Side-chain swaps in an antibody Fv against a Bacillales recombinase domain

A methionine stood out in the binding site, set among leucines and other methionines on a helix bordered by charged residues. The target was a resolvase/invertase-type recombinase catalytic domain-containing protein from Bacillales, and the binder was an antibody Fv. All structures and binding outcomes here were computed, and none came from an assay.

Target sequence: MKTEIRKVAIYARVSTEEQAKEGFSIAAQLQTLRQYAQIYNWEVFDEYVDEGISGKSVKGRPEMKRLIKDVENERFDAVLVWKISRLSRNMLETLMMLDKFEKYNVKFISYSENF

Starting Fv: VH: EVQLVESGGGLIQPGGSLRLSCAASGLTISNKAMSWVRQAPGKGLEWVSVIFGSSFIFYADSVKGRFTISRDNSKNTLYLQMNSLRAEDTAVYYCARLSLSDASWGQGTLVTVSS VL: DIQMTQSPSSLSASVGDRVTITCQASQDLYLGPNWYQQKPGKAPKLLIYDSDKLQTGVPSRFSGSGSGTDFTFTISSLQPEDIATYYCQQFSGNHITFGQGTRLEIK

Here is the predicted structure of the unmutated complex.
């Protein structure tokens, strides 16, 4: 039997370029996703946020790494994002992440693409 | 235990076509990233293609437009349709489960493209 | 796309030696790399996944480390059965790619 979704992780990301655009803020993504989780009565286990930092040498996505570790520890039932491109801009990387989520029986939910 | 068994290799003239099959057992391929990887005699490993779900299909540039990866979920079988074959496509072709958490490989099937 | 440059391309060492093989990625890796062992005439076998995690059933003399662009695969005490070609493999680019391989021999 499929496990019913009770706990979700919220992942949000914005690049430095996107930070300059209205409607792409981290706050807007989180607000929308929190409301979505509330509609379905899902508990938000944690929120994972990666922001572009102008002029910094910070590399990688530390919050995505933390999310992946929590997937491996089966801390929640689904990962919720605004749009699939928030997970990664690289479609092969996205494929590999979704493959890992499936291994640990974690659903992937994209608000914008409605799946 | 996972087994991947390739078939369909053989000798073909340049410009010809072959279809490789990979019968899987011990894992369900419909919800997994599944790849083809080839190895020319005496050479290293070269990834050819990956499929995950209905939407994630990627190819190496060297085969794009000539090779098509597919699967039949009811038979738990992965396919590689190879068209417009060239001498440089000569290799052992492996069916592979390549993931961030594990890997499985078949025994390989030899494809020889020669006049 | 991401190129994986393995060093050295071949290596001779004695039983008991510490063996180190490196992979350098042309860009930072977020995912992987995986490390594989391939013996002649056989399919590759996964030893290390996601940079530093040991696959079940693989002897503890094998290890991986590294981050960003620089990754290392180590055999702490070389055994005769470790004669093989070793490959690193990345998942972070537009294509899955392997290093060119390191052929390991016993002196």
């Amino acid at each position: 039997m499929k496990t019913e979704i009770r706990k979700v992780a919220i992942y949000a990301r914005v690049s430095t370029e996107e930070q300059a655009k209205e409607g792409f803020s981290i706050a807007a993504q989180l607000q929308t996703l929190r409301q979505y989780a509330q509609i379905y009565n899902w508990e938000v286990f944690d929120e994972y946020v990666d922001e572009g930092i102008s002029g910094k040498s910070v590399k990688g996505r530390p919050e995505m790494k933390r999310l992946i570790k929590d997937v491996e520890n089966e801390r929640f039932d689904a990962v919720l994002v605004w749009k699939i491109s928030r997970l990664s801009r690289n479609m092969l990387e996205t494929l590999m992440m979704l493959d890992k989520f499936e291994k640990y029986n974690v659903k992937f939910i994209s608000y914008s693409e409605n799946f | 235990e996972v087994q991947l068994v390739e078939s369909g290799g053989g000798l073909i003239q340049p410009g010809g076509s072959l279809r490789l099959s990979c019968a899987a057992s011990g894992l369900t391929i419909s919800n997994k990233a599944m790849s083809w990887v080839r190895q020319a005699p005496g050479k290293g490993l070269e990834w050819v293609s990956v499929i995950f779900g209905s939407s994630f299909i990627f190819y190496a540039d060297s085969v794009k437009g000539r090779f098509t990866i597919s699967r039949d979920n009811s038979k738990n079988t992965l396919y590689l349709q190879m068209n417009s074959l060239r001498a440089e496509d000569t290799a052992v072709y492996y069916c592979a489960r390549l993931s961030l958490s594990d890997a499985s490989w078949g025994q390989g099937t030899l494809v020889t493209v020669s006049s | 796309d991401i190129q994986m440059t393995q060093s050295p391309s071949s290596l001779s060492a004695s039983v008991g030696d510490r063996v180190t093989i490196t992979c350098q990625a042309s860009q930072d890796l977020y995912l992987g790399p995986n490390w594989y062992q391939q013996k002649p005439g056989k399919a590759p076998k996964l030893l290390i996944y996601d940079s530093d995690k040991l696959q079940t059933g693989v002897p503890s003399r094998f290890s991986g480390s590294g981050s960003g662009t620089d990754f290392t695969f180590t055999i702490s005490s070389l055994q005769p059965e470790d004669i093989a070609t070793y490959y690193c493999q990345q998942f972070s680019g537009n294509h899955i790619t392997f290093g060119q391989g390191t052929r390991l021999e016993i002196k």

Numbering is sequential along each chain. Binder residues are marked heavy or light, and all others are the target's. At the start, that methionine, Met96, lay against heavy Leu100 and light Phe91. Heavy Phe52, Phe56 and Phe58 together covered target Met91, Leu92 and Leu95, while light Tyr30 met target Arg61 and Lys65.

Following heavy R97L + light F91M, the modelled complex was about as stable as the starting one. Heavy Leu97 gave up the arginine's salt bridge to Asp99, and light Met91 took over the phenylalanine's contact with Met96. Neither the bridge nor the ring seemed essential.

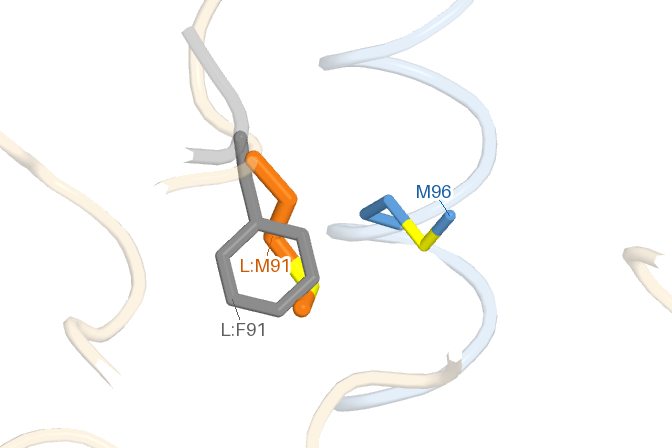
Light F91M beside target Met96, with the old side chain gray, the new one orange and the target blue. These views use one predicted model apiece and draw its polar contacts as dashes; the text follows the consensus of the predictions, so the two can differ.

Predicted affinity for the heavy F56L + light G93R mutant stayed about the same. Heavy Leu56 kept Met91 but no longer reached Leu95. Light Arg93 settled against Asn90 and formed a backbone hydrogen bond with Glu93, possibly offsetting that loss.

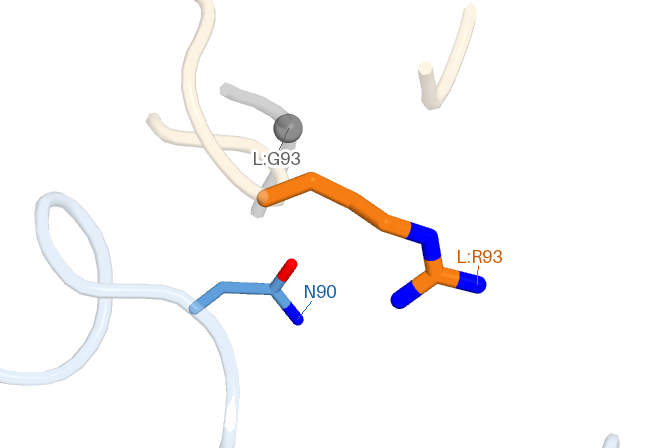
Light G93R beside target Asn90.

As a result of heavy L100R + light N94L, predicted affinity decreased sharply. The mutant could not be placed reliably, so its contacts were unknown. Heavy Leu100 had rested on Met96 and Lys100, whereas light Asn94 had only grazed the target, making a charge beside Met96 the likelier cause.

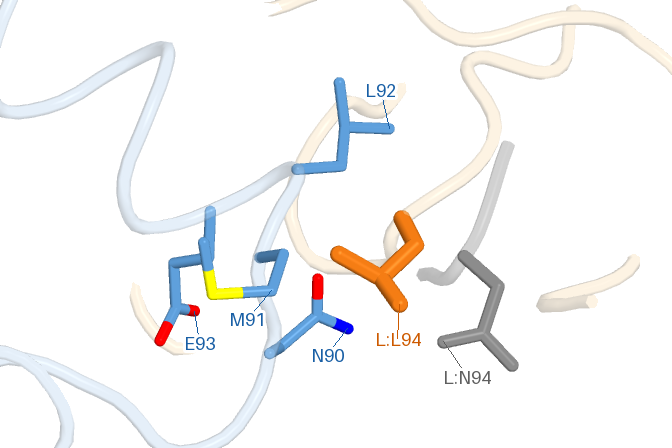
Light N94L laid onto the earlier design's pose, with target Asn90, Met91, Leu92 and Glu93.

For heavy R97K + light N94I, the computed verdict was neutral. Heavy Lys97 kept the charge but lost the bridge to Asp99, and light Ile94 remained at the fringe of Asn90 and Leu92. Tolerance of isoleucine there added to the suspicion against heavy L100R in the previous mutant.

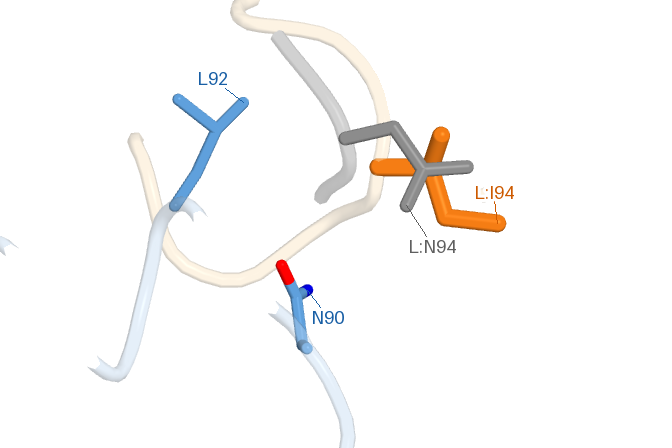
Light N94I beside target Asn90 and Leu92.

The heavy F52L + light D28L mutant was predicted to engage the target about as strongly as the starting design, still the best design so far. Heavy Leu52 preserved the nonpolar contact with Leu95. Light Leu28 lost the aspartate's contact with Lys59 and only brushed Lys65.

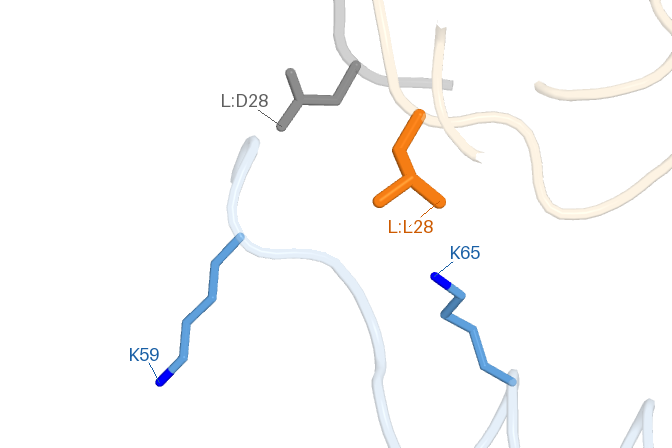
Light D28L beside target Lys59 and Lys65.

Following heavy A33I + light Y30V, the modelled complex was more stable, and both swaps were carried forward. Heavy Ile33 reached Leu95, Met96 and Asp99, where alanine had made no lasting contact. Light Val30 retained Arg61 and Lys65 and added Met64. Better coverage of nonpolar surface plausibly helped, though neither swap was tested alone.

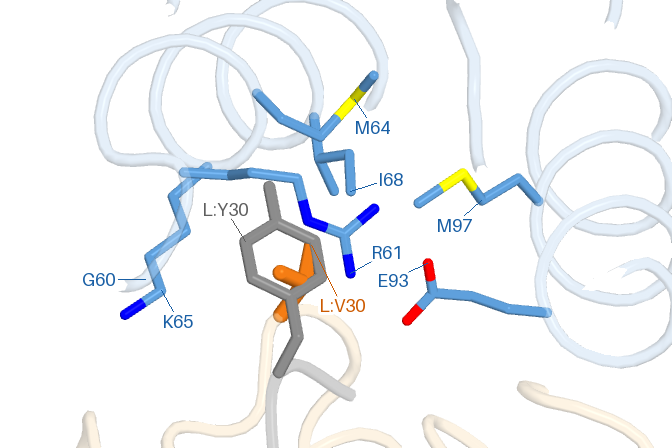
Light Y30V among target residues including Arg61, Met64 and Lys65.

Predicted affinity for the heavy S99F + light S92H mutant went down relative to the new best design. Heavy Phe99 pressed against Met96 and Asp99, which serine had only skimmed, but heavy Ile33 lost Leu95 and Asp99. Light His92 made no lasting contact. The ring may have displaced a useful neighbour.

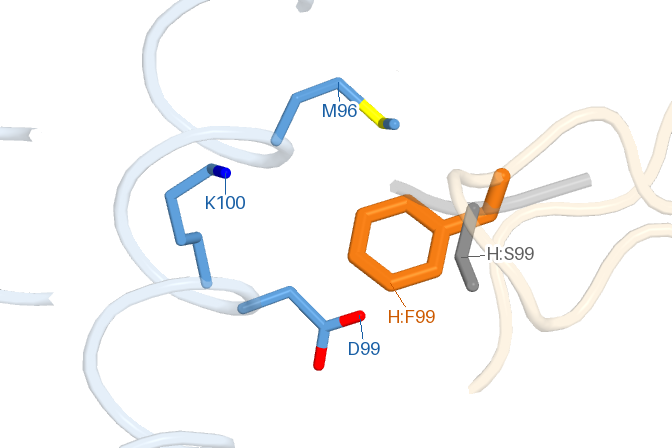
Heavy S99F beside target Met96, Asp99 and Lys100.

As a result of heavy F56S + light D52S, computed affinity decreased steeply. Heavy Ser56 touched Leu95 but lost Met91, while light position 52 had no steady contact before or after. Elsewhere, heavy Phe58 lost Leu92, and light Asp28 lost a salt bridge it had acquired with Lys65. Since leucine had been tolerated at heavy position 56, the loss of nonpolar bulk was a likely cause.

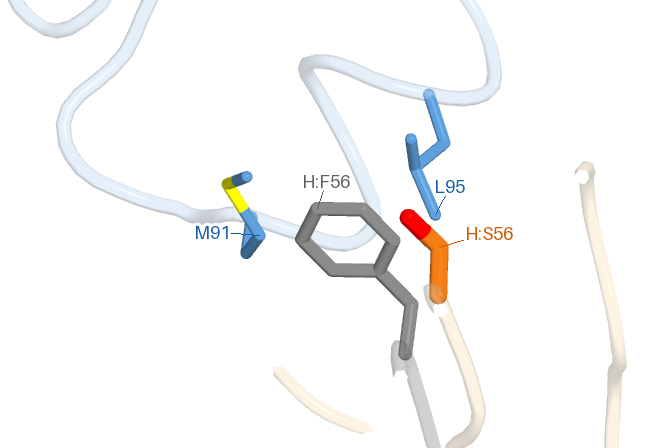
Heavy F56S beside target Met91 and Leu95.

For heavy I33M + heavy F52W, the computed verdict was a loss. Heavy Met33 kept Leu95 and Met96 and traded Asp99 for Leu92, while heavy Trp52 stayed on Leu95. These similar contacts did not explain the decline.

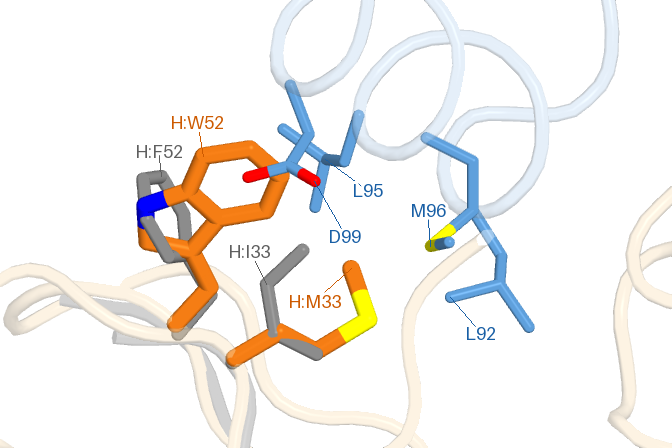
Heavy I33M + heavy F52W beside target Leu92, Leu95, Met96 and Asp99.

The light L29S + light D50E mutant was predicted to engage the target less strongly than the best design so far. Light Glu50, like the aspartate in that design, formed a salt bridge with Lys100 while lying near the like-charged Glu72. Light position 29 remained marginal, shifting from Lys65 toward Val58 and Glu93. The contacts offered no clear cause.

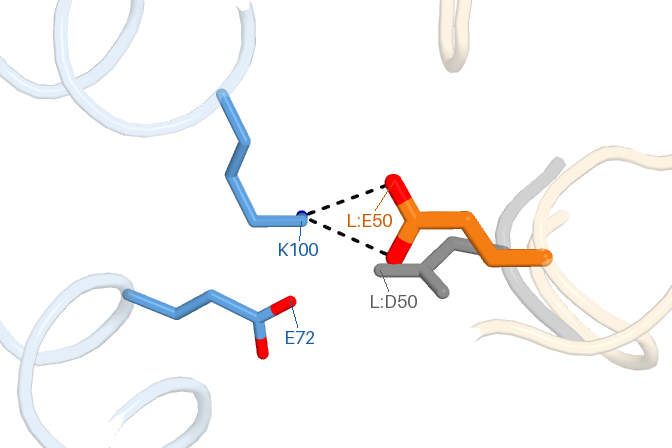
Light D50E beside target Glu72 and Lys100.

Following light D50L + light S92Q, the modelled complex was less stable. Light Leu50 exchanged the Lys100 bridge for contact with Ile68, and light Gln92 made a backbone hydrogen bond to Asn90. The binder shifted, gaining a salt bridge from heavy Asp102 to Lys103 but losing the one from light Asp28 to Lys65. Removing the repulsion near Glu72 apparently did not cover the losses.

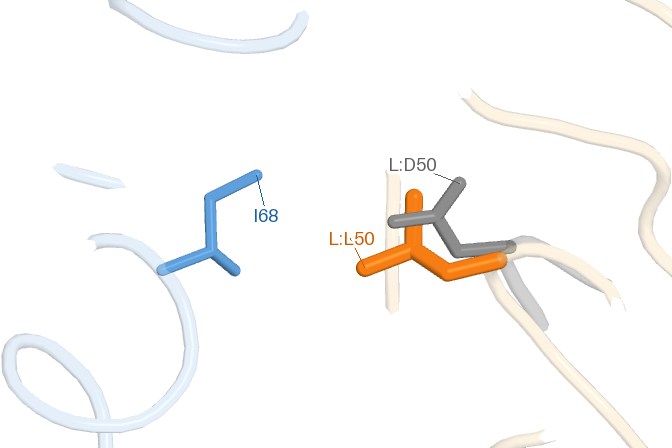
Light D50L beside target Ile68, with the old binder laid onto the new pose.

Predicted affinity for the light D50F + light I96F mutant went down. Light Phe50 also reached Ile68 at the expense of the Lys100 bridge, and light Phe96 lay against Leu92 and Met96, which isoleucine had scarcely reached. A ring may have been a poor match for the charged surroundings of light position 50.

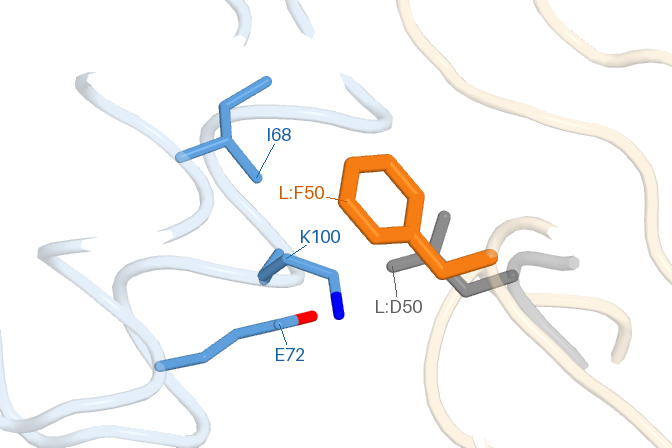
Light D50F beside target Ile68, Glu72 and Lys100.

As a result of light D28L + light G93L, predicted affinity decreased greatly. Light Leu28 lost both Gly60 and the Lys65 salt bridge, while light Leu93 kept the glycine's backbone hydrogen bond to Asn90. Light D28L had been tolerated before that bridge existed, so the aspartate may have gained importance as the design changed. A cost from light G93L could not be excluded.

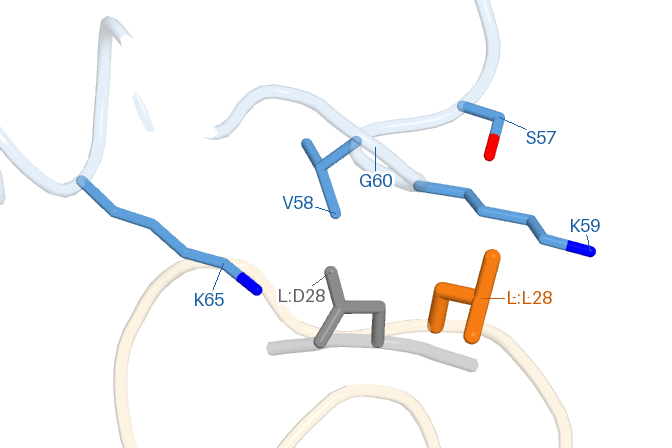
Light D28L beside target Ser57, Val58, Lys59, Gly60 and Lys65.

For heavy G53K + light H95E, the computed verdict was a gain, and both swaps were kept. Heavy Lys53 formed a salt bridge with Glu102 from a previously idle position, whereas light Glu95, like the histidine, only grazed Leu92. Heavy Phe52 gained Met96, although heavy Ile33 lost Leu95 and heavy Arg97 lost its bridge to Asp99. The new charge pair was the most direct explanation, but it was not isolated.

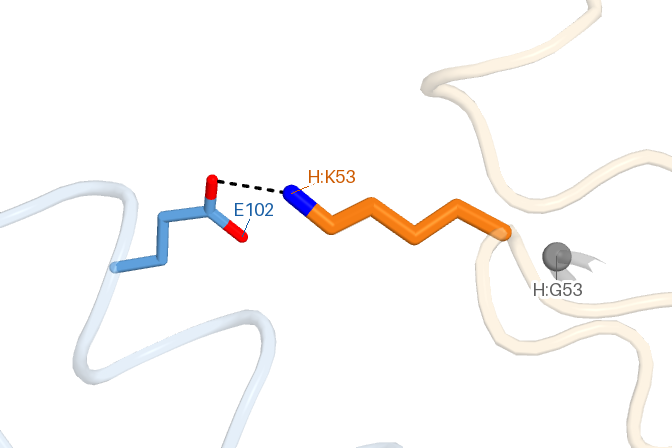
Heavy G53K beside target Glu102, with the old binder laid onto the new pose.

The light V30I + light S92H mutant was predicted to engage the target about as strongly as the best design so far. Light Ile30 added Lys65 and Met97 to the valine's contacts with Arg61 and Met64. Light His92 lost the hydrogen bonds that serine by then made with Asn90 and Glu93, so the two effects may have cancelled.

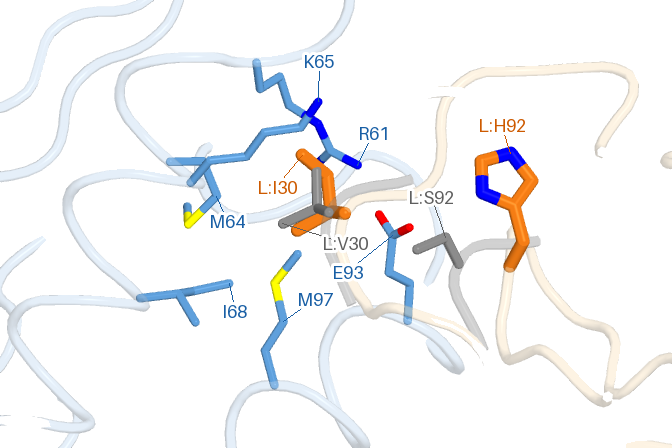
Light V30I + light S92H among target residues including Met64, Lys65, Glu93 and Met97.

Following light L31F + light P33V, the modelled complex was more stable, and both swaps were retained. Light Phe31 kept the leucine's hold on Met96 and Met97 and extended to Ile68. Light Val33, like the proline, made no steady contact, but may have altered the loop's shape. Light Gly93 gained backbone hydrogen bonds with Glu93, while light Asp50 lost its Lys100 bridge. A ring spanning nonpolar residues of two helices plausibly contributed.

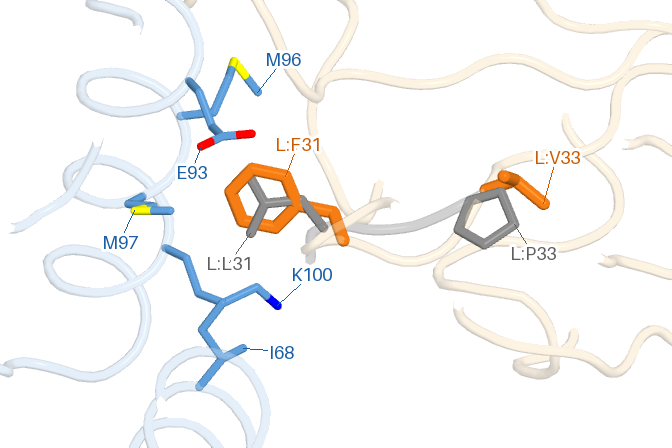
Light L31F + light P33V among target residues including Ile68, Met96 and Met97.

Predicted affinity for the heavy S54N + heavy S101E mutant stayed about the same, and the swaps were not kept. Heavy Glu101 replaced a hydrogen bond to Lys103 with salt bridges to Lys100 and Lys103 and a hydrogen bond to Tyr104. It also approached Glu72, whose repulsion may have offset those gains. Heavy position 54 remained at the edge of Leu95.

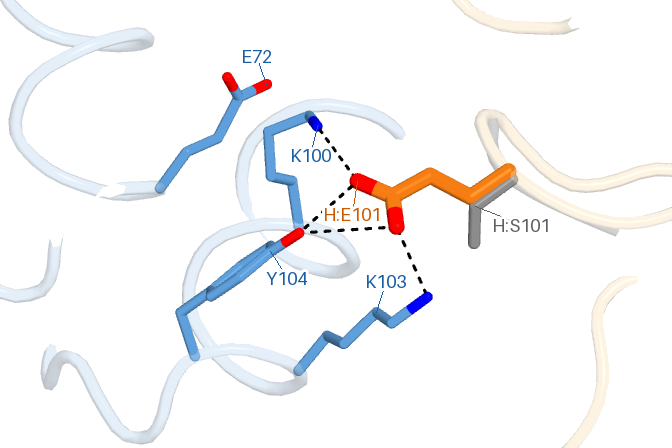
Heavy S101E beside target Glu72, Lys100, Lys103 and Tyr104.

The best design overall carried heavy A33I + G53K and light Y30V + L31F + P33V + H95E. It was predicted to bind far better than the starting Fv, and its interface was modelled with confidence.

Final Fv: VH: EVQLVESGGGLIQPGGSLRLSCAASGLTISNKIMSWVRQAPGKGLEWVSVIFKSSFIFYADSVKGRFTISRDNSKNTLYLQMNSLRAEDTAVYYCARLSLSDASWGQGTLVTVSS VL: DIQMTQSPSSLSASVGDRVTITCQASQDLVFGVNWYQQKPGKAPKLLIYDSDKLQTGVPSRFSGSGSGTDFTFTISSLQPEDIATYYCQQFSGNEITFGQGTRLEIK

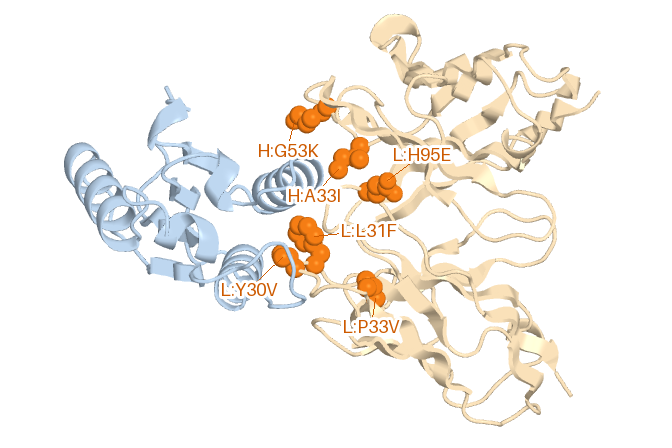
The final complex, with the target pale blue, the binder pale orange and the side chains that differ from the start as orange spheres.

Overall, the predictions favored nonpolar cover for the helix around Met96. Heavy Phe52, Phe56 and Phe58 shared target Met91, Leu92 and Leu95, while heavy Ile33, heavy Leu100 and light Phe91 met Met96 itself. Light Phe31 extended the cover to Ile68 and Met97, and a branched side chain, valine or isoleucine, suited light position 30. At the rim, the favored design paired opposite charges, heavy Lys53 with Glu102 and light Asp28 with Lys65.

With the caution that every swap was tested in a pair, the predictions argued against arginine at heavy 100, a small polar residue at heavy 56, and removing light Asp28 once it bridged to Lys65. They also favored keeping light Asp50, although its salt bridge alone did not explain that preference. Larger rings at heavy 52, heavy 99 and light 96 all came with lower predicted affinity, even where they added contact with the target.